The target was a discoidin domain-containing protein from a Chloroflexota bacterium.

Target sequence: MIQGEWKDAVIEKDGTVSAEVDLGRAYDTLIVIIPTIDEASVNVQVAEKTGGTFQDLYLTSLTDGDDDKPITTAGTGGATWTVPIGGFQFIKIKTSAAQTTAAVTFRVCGVRS

Starting binder sequence: MSRYSAYYENPYYRELMRQLLEQAEQQGQQVQQMSPEEFFRYAKRLLRQGLLSPQQRRYFQMFNGFYREQQKA

Computed backbone of the complex, before any changes:
Amino acid sequence: MIQGEWKDAVIEKDGTVSAEVDLGRAYDTLIVIIPTIDEASVNVQVAEKTGGTFQDLYLTSLTDGDDDKPITTAGTGGATWTVPIGGFQFIKIKTSAAQTTAAVTFRVCGVRS
Amino acid sequence: MSRYSAYYENPYYRELMRQLLEQAEQQGQQVQQMSPEEFFRYAKRLLRQGLLSPQQRRYFQMFNGFYREQQKA
Repeated sequence: MIQGEWKDAVIEKDGTVSAEVDLGRAYDTLIVIIPTIDEASVNVQVAEKTGGTFQDLYLTSLTDGDDDKPITTAGTGGATWTVPIGGFQFIKIKTSAAQTTAAVTFRVCGVRS
Repeated sequence: MSRYSAYYENPYYRELMRQLLEQAEQQGQQVQQMSPEEFFRYAKRLLRQGLLSPQQRRYFQMFNGFYREQQKA
């Protein structure tokens, strides 16, 4: 198992999405330490290159249909979340609702098994 | 025609389609014209079968995100 360095992903007060985080290389898995946040779901966006287009990650279903679902988790009450990120290097953390109480800092690192 | 115009401008859809159609032709398969929705299902089937390269899997993830945005519109 290879684990990358821990990095900050900050969602500013009143925001829903962090600035881009460069994990330093491609990883298969992201570990996210979720702080106390205003109630919201949390998801990860990925990009092929720095400053590029970011897209939400989807869990690919077992069917050929249009039923894939976004990869999300509940964000209340601080937790550690492990999410497959498919070999991307550039990520953002996103919440379903604005963080109005204060800026929130997620701690993230890549993992390669 | 015009409802698919955004797909034809999307770089991940364009490149993934180019690569997968080329691969199918190199394997002697006849490839029918596919709508973006039909292509999504085709590419997803290849993904589930483990037939996409690492780059193709990333491009599919980017295409999937774009595809979902189009379905909401």

All structures and binding outcomes described here were computed, and none was tested by experiment.

## Variant 1: Q61R

Q61R replaced a glutamine in binder helix 4 that lay against target L57 and F88. Given this change, the model expected greatly diminished binding. The binder could no longer be placed reliably, perhaps because a long, charged side chain suited these hydrophobic neighbours poorly.

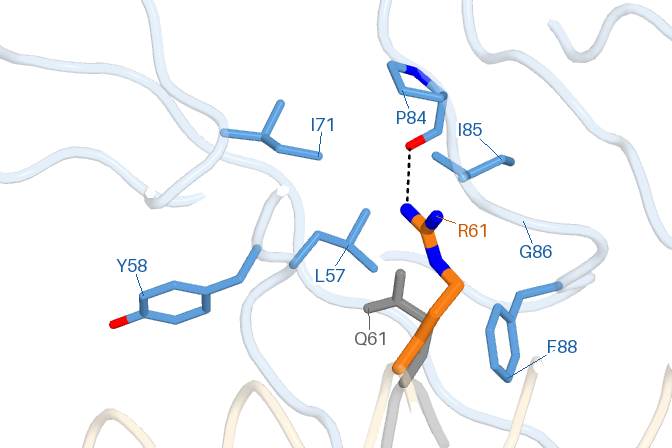
Q61R near target L57, Y58 and F88, with the old side chain gray, the new one orange and target residues blue. Dashes in these pictures mark polar contacts in a single prediction; a bond that most other predictions lack is treated as absent in the text.

## Variant 2: R58N

R58N shortened a helix 4 arginine that touched target F88 and formed a salt bridge with target E48. The prediction was a large reduction in binding. No dependable complex emerged, and asparagine plausibly lacked the reach and charge for this site. The starting design remained the running best.

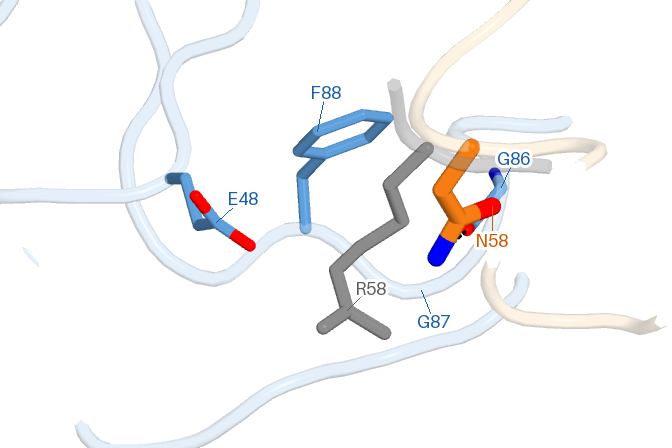
R58N beside target E48, G87 and F88.

## Variant 3: N64Q+R68H

Binder N64 and R68, in helix 4, both rested on target Y58. N64 hydrogen-bonded to target D68, while R68 formed a salt bridge with it and bonded to the backbone of target D66. With N64Q+R68H, predicted affinity rose, and this variant became the running best.

Both new residues touched target Y58 and hydrogen-bonded to D68, and binder Q64 added a hydrogen bond to target T60. Glutamine's extra length may have helped, although neither change was tested alone.

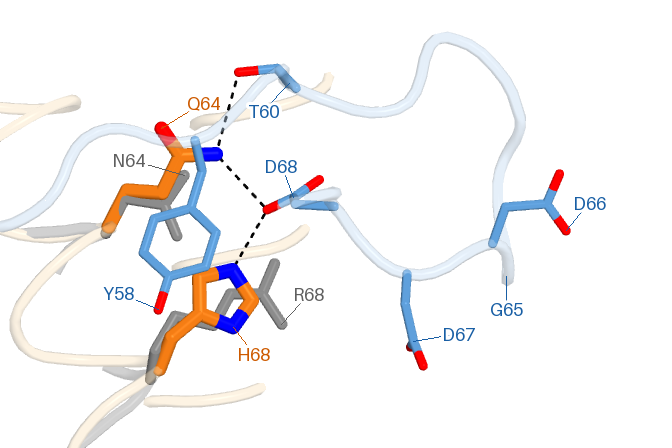
N64Q+R68H among target Y58, T60, D66 and D68.

## Variant 4: Q71K

Q71K altered a residue near the end of helix 4 that had no consistent target contact. The model expected improved binding, and the change was carried forward.

The lysine formed a salt bridge with target D66, probably benefiting from the acidity of that loop. Binder R48 lost a backbone hydrogen bond to target S61, but three starting contacts of helix 3 returned: binder R41 against target D64, and hydrogen bonds from binder K44 to target S61 and the T63 backbone.

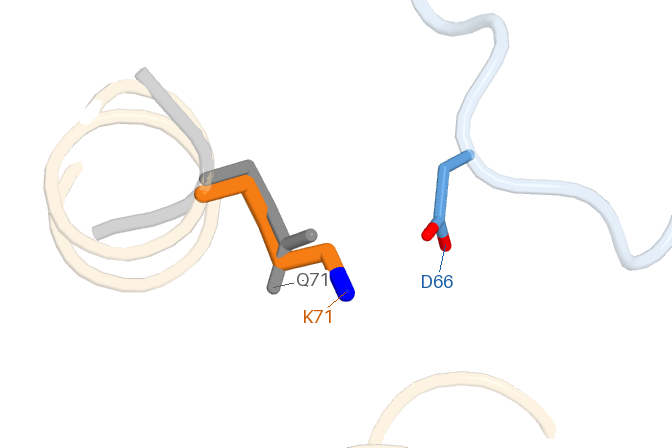
Q71K beside target D66.

## Variant 5: E9K

E9K reversed the charge of a helix 1 residue with no lasting contact to the target. It was predicted to do little to binding and was not kept. The lysine also found no partner, suggesting that positive charge offered little away from the interface.

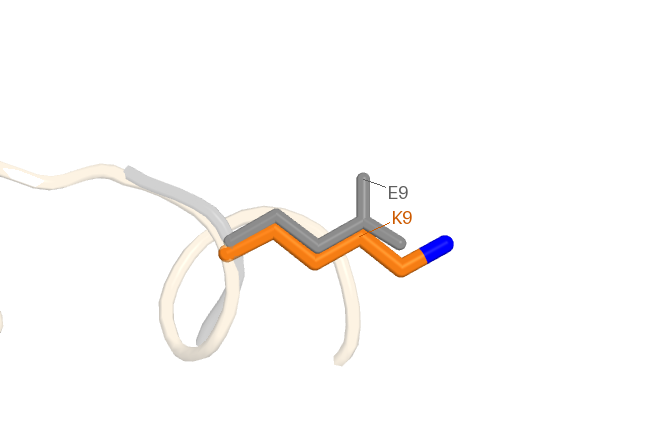
E9K, with no target residue close enough to be drawn.

## Variant 6: R58K+K71R

R58K+K71R exchanged two basic residues of helix 4, which formed salt bridges with target E48 and D66, respectively. Predicted affinity stayed about level, and the running best stood.

Binder R71 preserved the bridge to target D66. Binder K58 lost its bridge but still touched target F88 and hydrogen-bonded to the G87 backbone, while binder Y12 gained a hydrogen bond to target E48. These gains may have offset the loss.

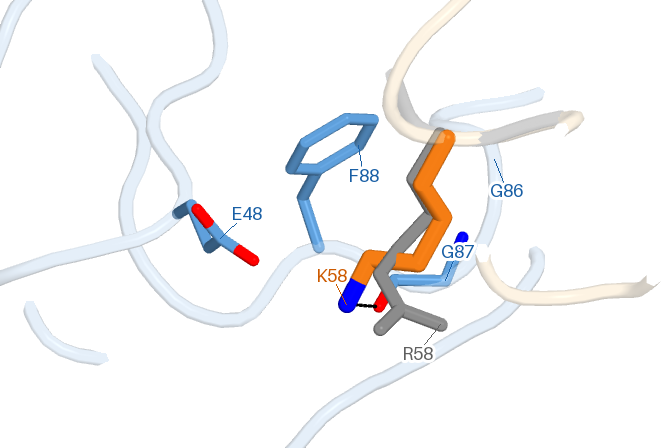
R58K near target E48, G87 and F88.

## Variant 7: K72L

K72L replaced a helix 4 lysine that only grazed target Y58. Given this change, the model expected essentially unaltered binding, so lysine was retained. Leucine made no persistent contact, consistent with a peripheral position.

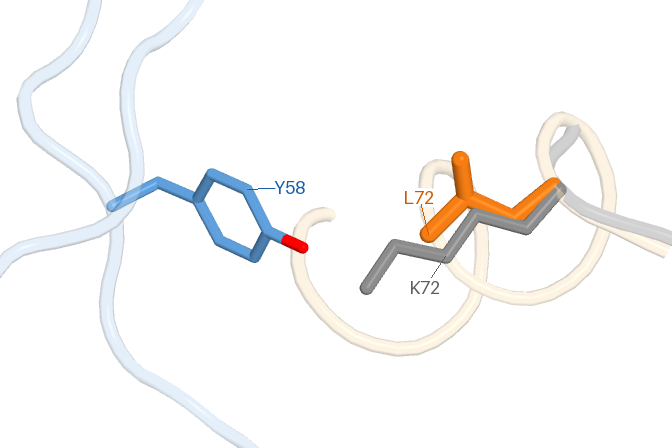
K72L near target Y58.

## Variant 8: Y59F+F66A

Y59F+F66A altered two aromatic residues of helix 4. Binder Y59 lay against target E48, and the backbone of binder F66 hydrogen-bonded to target Q55. The pair was predicted to reduce binding sharply.

Both contacts survived and binder F60 settled against target T60, but the three helix 3 contacts restored in variant 4 disappeared. Losing the ring at position 66 may have disturbed the binder's own packing, though this variant could not separate the two changes.

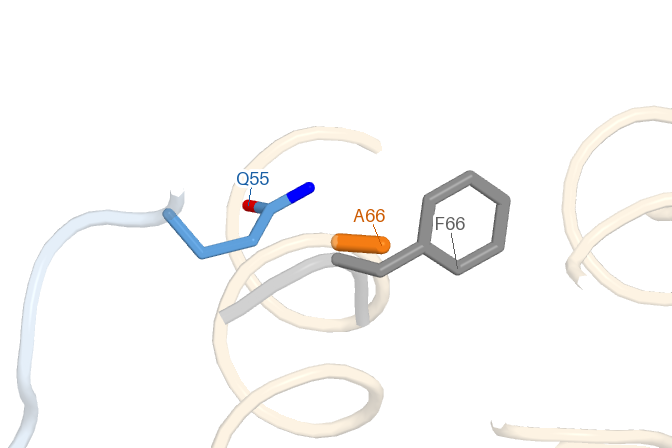
F66A beside target Q55.

## Variant 9: Y59S+F66W

Y59S+F66W shrank the binder residue touching target E48 and enlarged the one bonded to target Q55. Predicted affinity fell. Serine scarcely reached its partner, tryptophan kept the backbone bond, and the same three helix 3 contacts were lost, although binder R48 regained its bond to target S61. Retaining an aromatic ring at position 66 might explain why the decline was smaller than in variant 8.

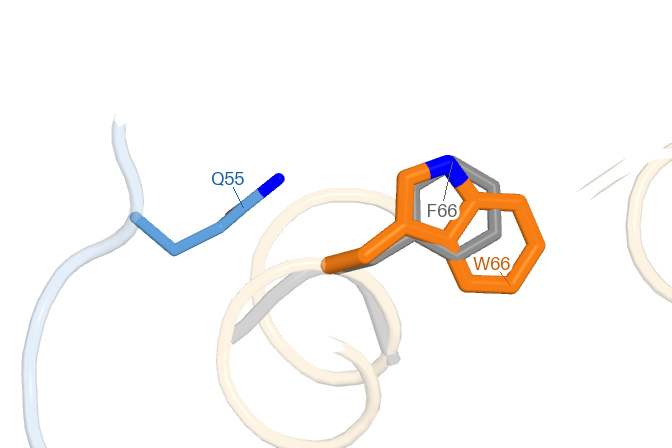
F66W beside target Q55.

## Variant 10: L47K+G65Q

L47K+G65Q changed a helix 3 leucine resting on target T60 and a helix 4 glycine that skimmed target Q55, D56 and Y58. The model expected much weaker binding and found no reliable arrangement of the complex. Lysine may have buried a charge, or glutamine may have crowded a space that only just admitted glycine.

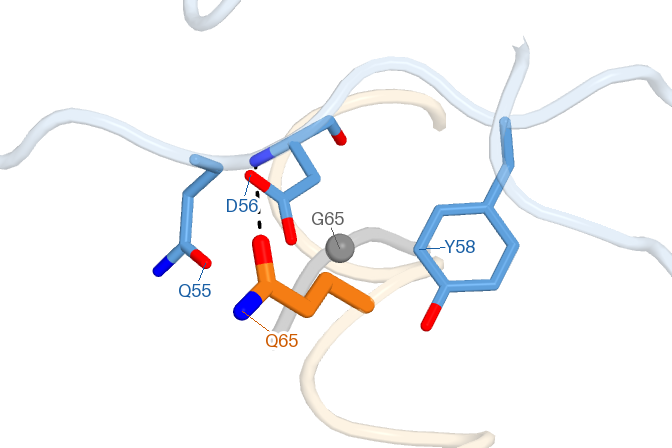
G65Q near target Q55, D56 and Y58.

## Variant 11: F40Q

F40Q removed a helix 3 ring in marginal contact with target D68. The prediction was reduced binding. Glutamine hydrogen-bonded to that aspartate and binder F60 met target T60, yet the three contacts of binder R41 and K44 again vanished. The phenylalanine may have helped position helix 3, a role that one new hydrogen bond could not replace.

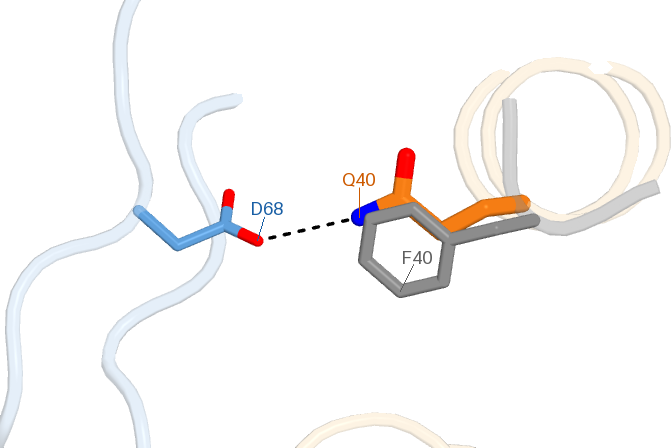
F40Q beside target D68.

## Variant 12: Y67N

Y67N replaced a helix 4 tyrosine that both leaned on and hydrogen-bonded to target D66. Predicted affinity went down. Asparagine held no stable contact, probably because it was too short. Binder R48 gained contacts with target S61 and D64, but binder R41 and K44 lost the same three as before.

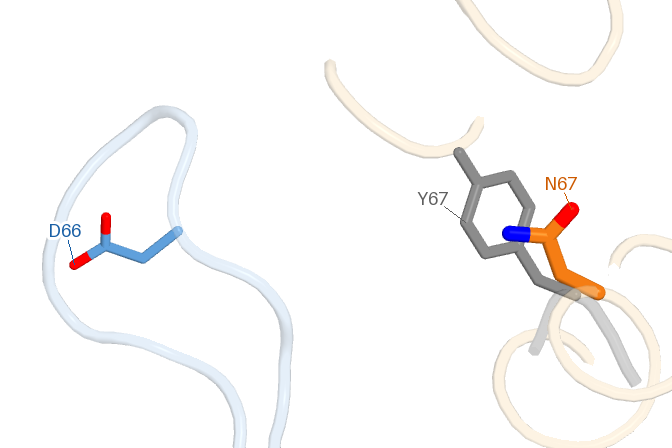
Y67N near target D66.

## Variant 13: M62R+Y67I

M62R+Y67I changed two helix 4 residues: the methionine nestled among target V46, A47, Q55 and F88, and the tyrosine on target D66. Given both, the model expected severely diminished binding, and it gave no trustworthy placement. Arginine was probably ill suited to the largely nonpolar patch, but variant 12 suggested that losing the tyrosine also contributed.

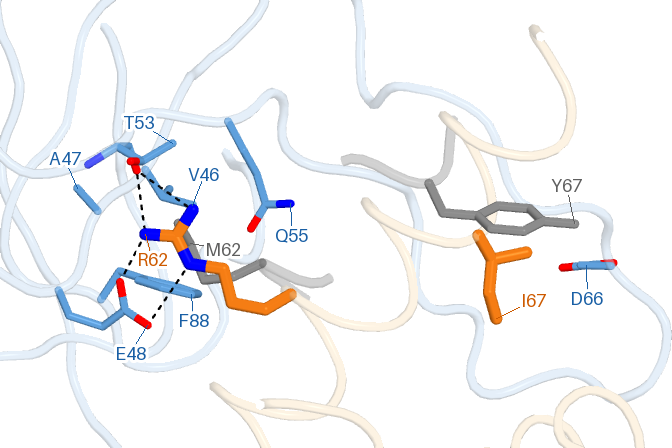
M62R+Y67I with target V46, A47, Q55, D66 and F88.

## Variant 14: Y12I+F60L

Y12I+F60L replaced a helix 2 tyrosine lying against target E48 and a helix 4 phenylalanine that brushed target T60. Together they were predicted to reduce binding greatly.

Isoleucine hardly reached target E48, and leucine had no regular contact. New contacts appeared at binder K44, L47 and Q61, while the three helix 3 contacts were lost again. One or both rings may have supported the packing of the helices, but the contacts alone did not explain so large a decline.

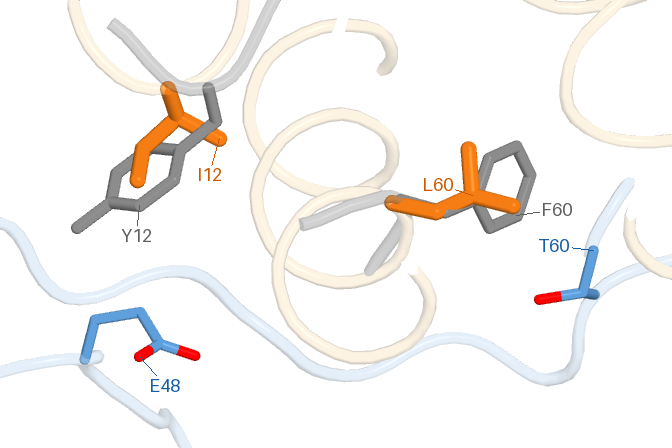
Y12I+F60L with target E48 and T60.

## Variant 15: Y59K+F66T

Y59K+F66T removed the rings from the helix 4 residues contacting target E48 and Q55. Predicted affinity dropped steeply, and no credible complex was obtained. Lysine could in principle have paired with the glutamate, but any such benefit was apparently outweighed, possibly by the loss of aromatic bulk.

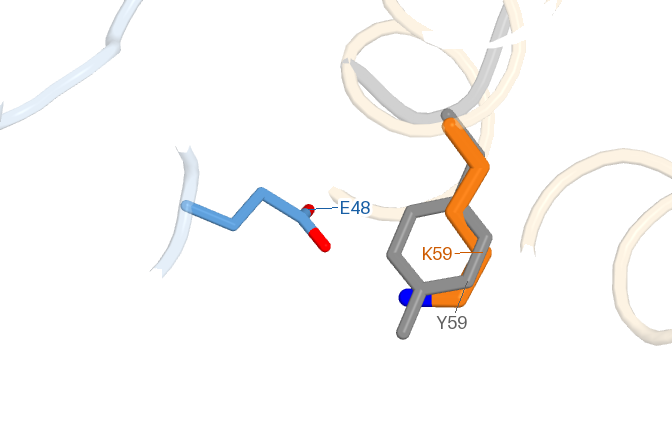
Y59K near target E48.

## Variant 16: L47F

L47F enlarged the helix 3 residue resting on target T60. Given this change, the model expected stronger binding, and the variant became the running best.

Phenylalanine kept that contact, while binder K44 gained packing against target S61 and a salt bridge with D67. Binder R58 stopped packing against target E48 but retained their salt bridge. The larger hydrophobic side chain may have seated helix 3 more favorably on the loop.

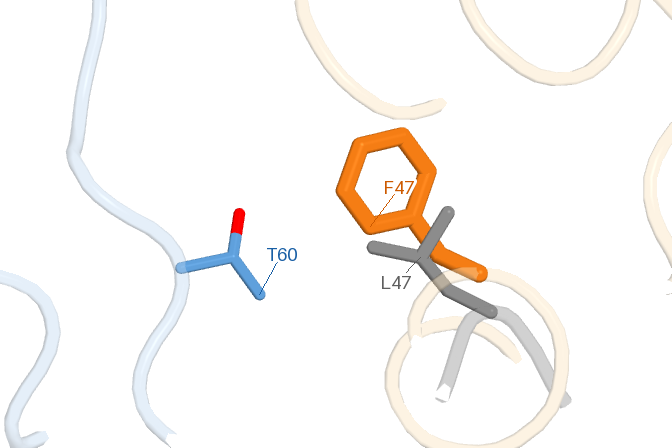
L47F beside target T60.

## Variant 17: Y59F

Y59F removed only the hydroxyl from the helix 4 tyrosine touching target E48. It was predicted to leave binding about the same and was not adopted. The ring maintained the contact, so the hydroxyl appeared dispensable. This pointed to F66A as the likely cause of the decline in variant 8, although that variant lacked L47F.

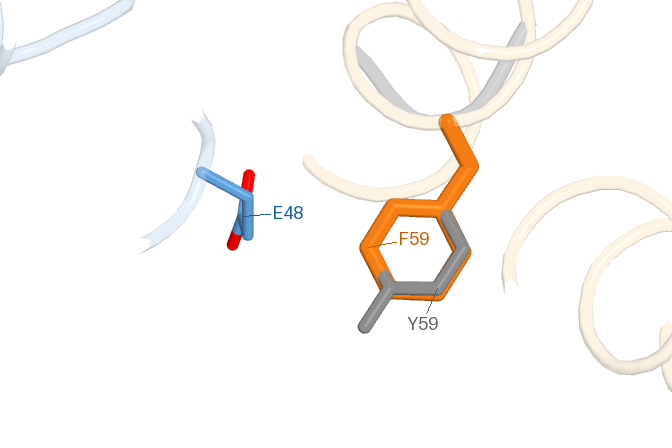
Y59F beside target E48.

## The resulting design

The best design overall carried L47F+N64Q+R68H+Q71K. Its interface was modelled with confidence, and its predicted binding was far better than that of the starting design.

Final binder sequence: MSRYSAYYENPYYRELMRQLLEQAEQQGQQVQQMSPEEFFRYAKRLFRQGLLSPQQRRYFQMFQGFYHEQKKA

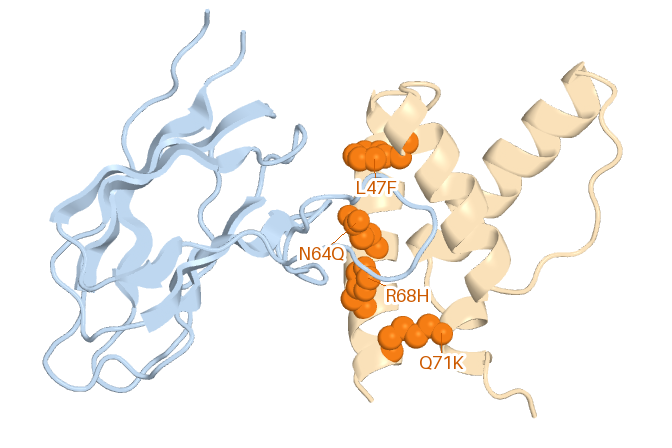
The final complex, with the target pale blue, the binder pale orange and side chains that differ from the start as orange spheres.

The predictions favored a binder that met the target's acidic loop, around D64 to D68, with basic and hydrogen-bonding side chains. Binder R41, K44, R45 and R48 supplied the charge, while Q64, Y67 and H68 combined hydrogen bonds with packing. Lysine at binder position 71 was also favored, although its salt bridge was not among the final contacts. Against target T60, binder position 47 did best with phenylalanine.

Around target F88, the predictions favored methionine at binder position 62, glutamine over arginine at 61, and a long basic residue at 58. They also favored keeping aromatic rings at binder positions 40 and 66, and less certainly at 12, 59 and 60, where rings were removed only in paired changes. The changes to avoid were those that shortened residues 58 or 67 or traded aromatic bulk for a small or polar group and, on the evidence of pairs alone, those that put charge at 47 or 62 or bulk at 65.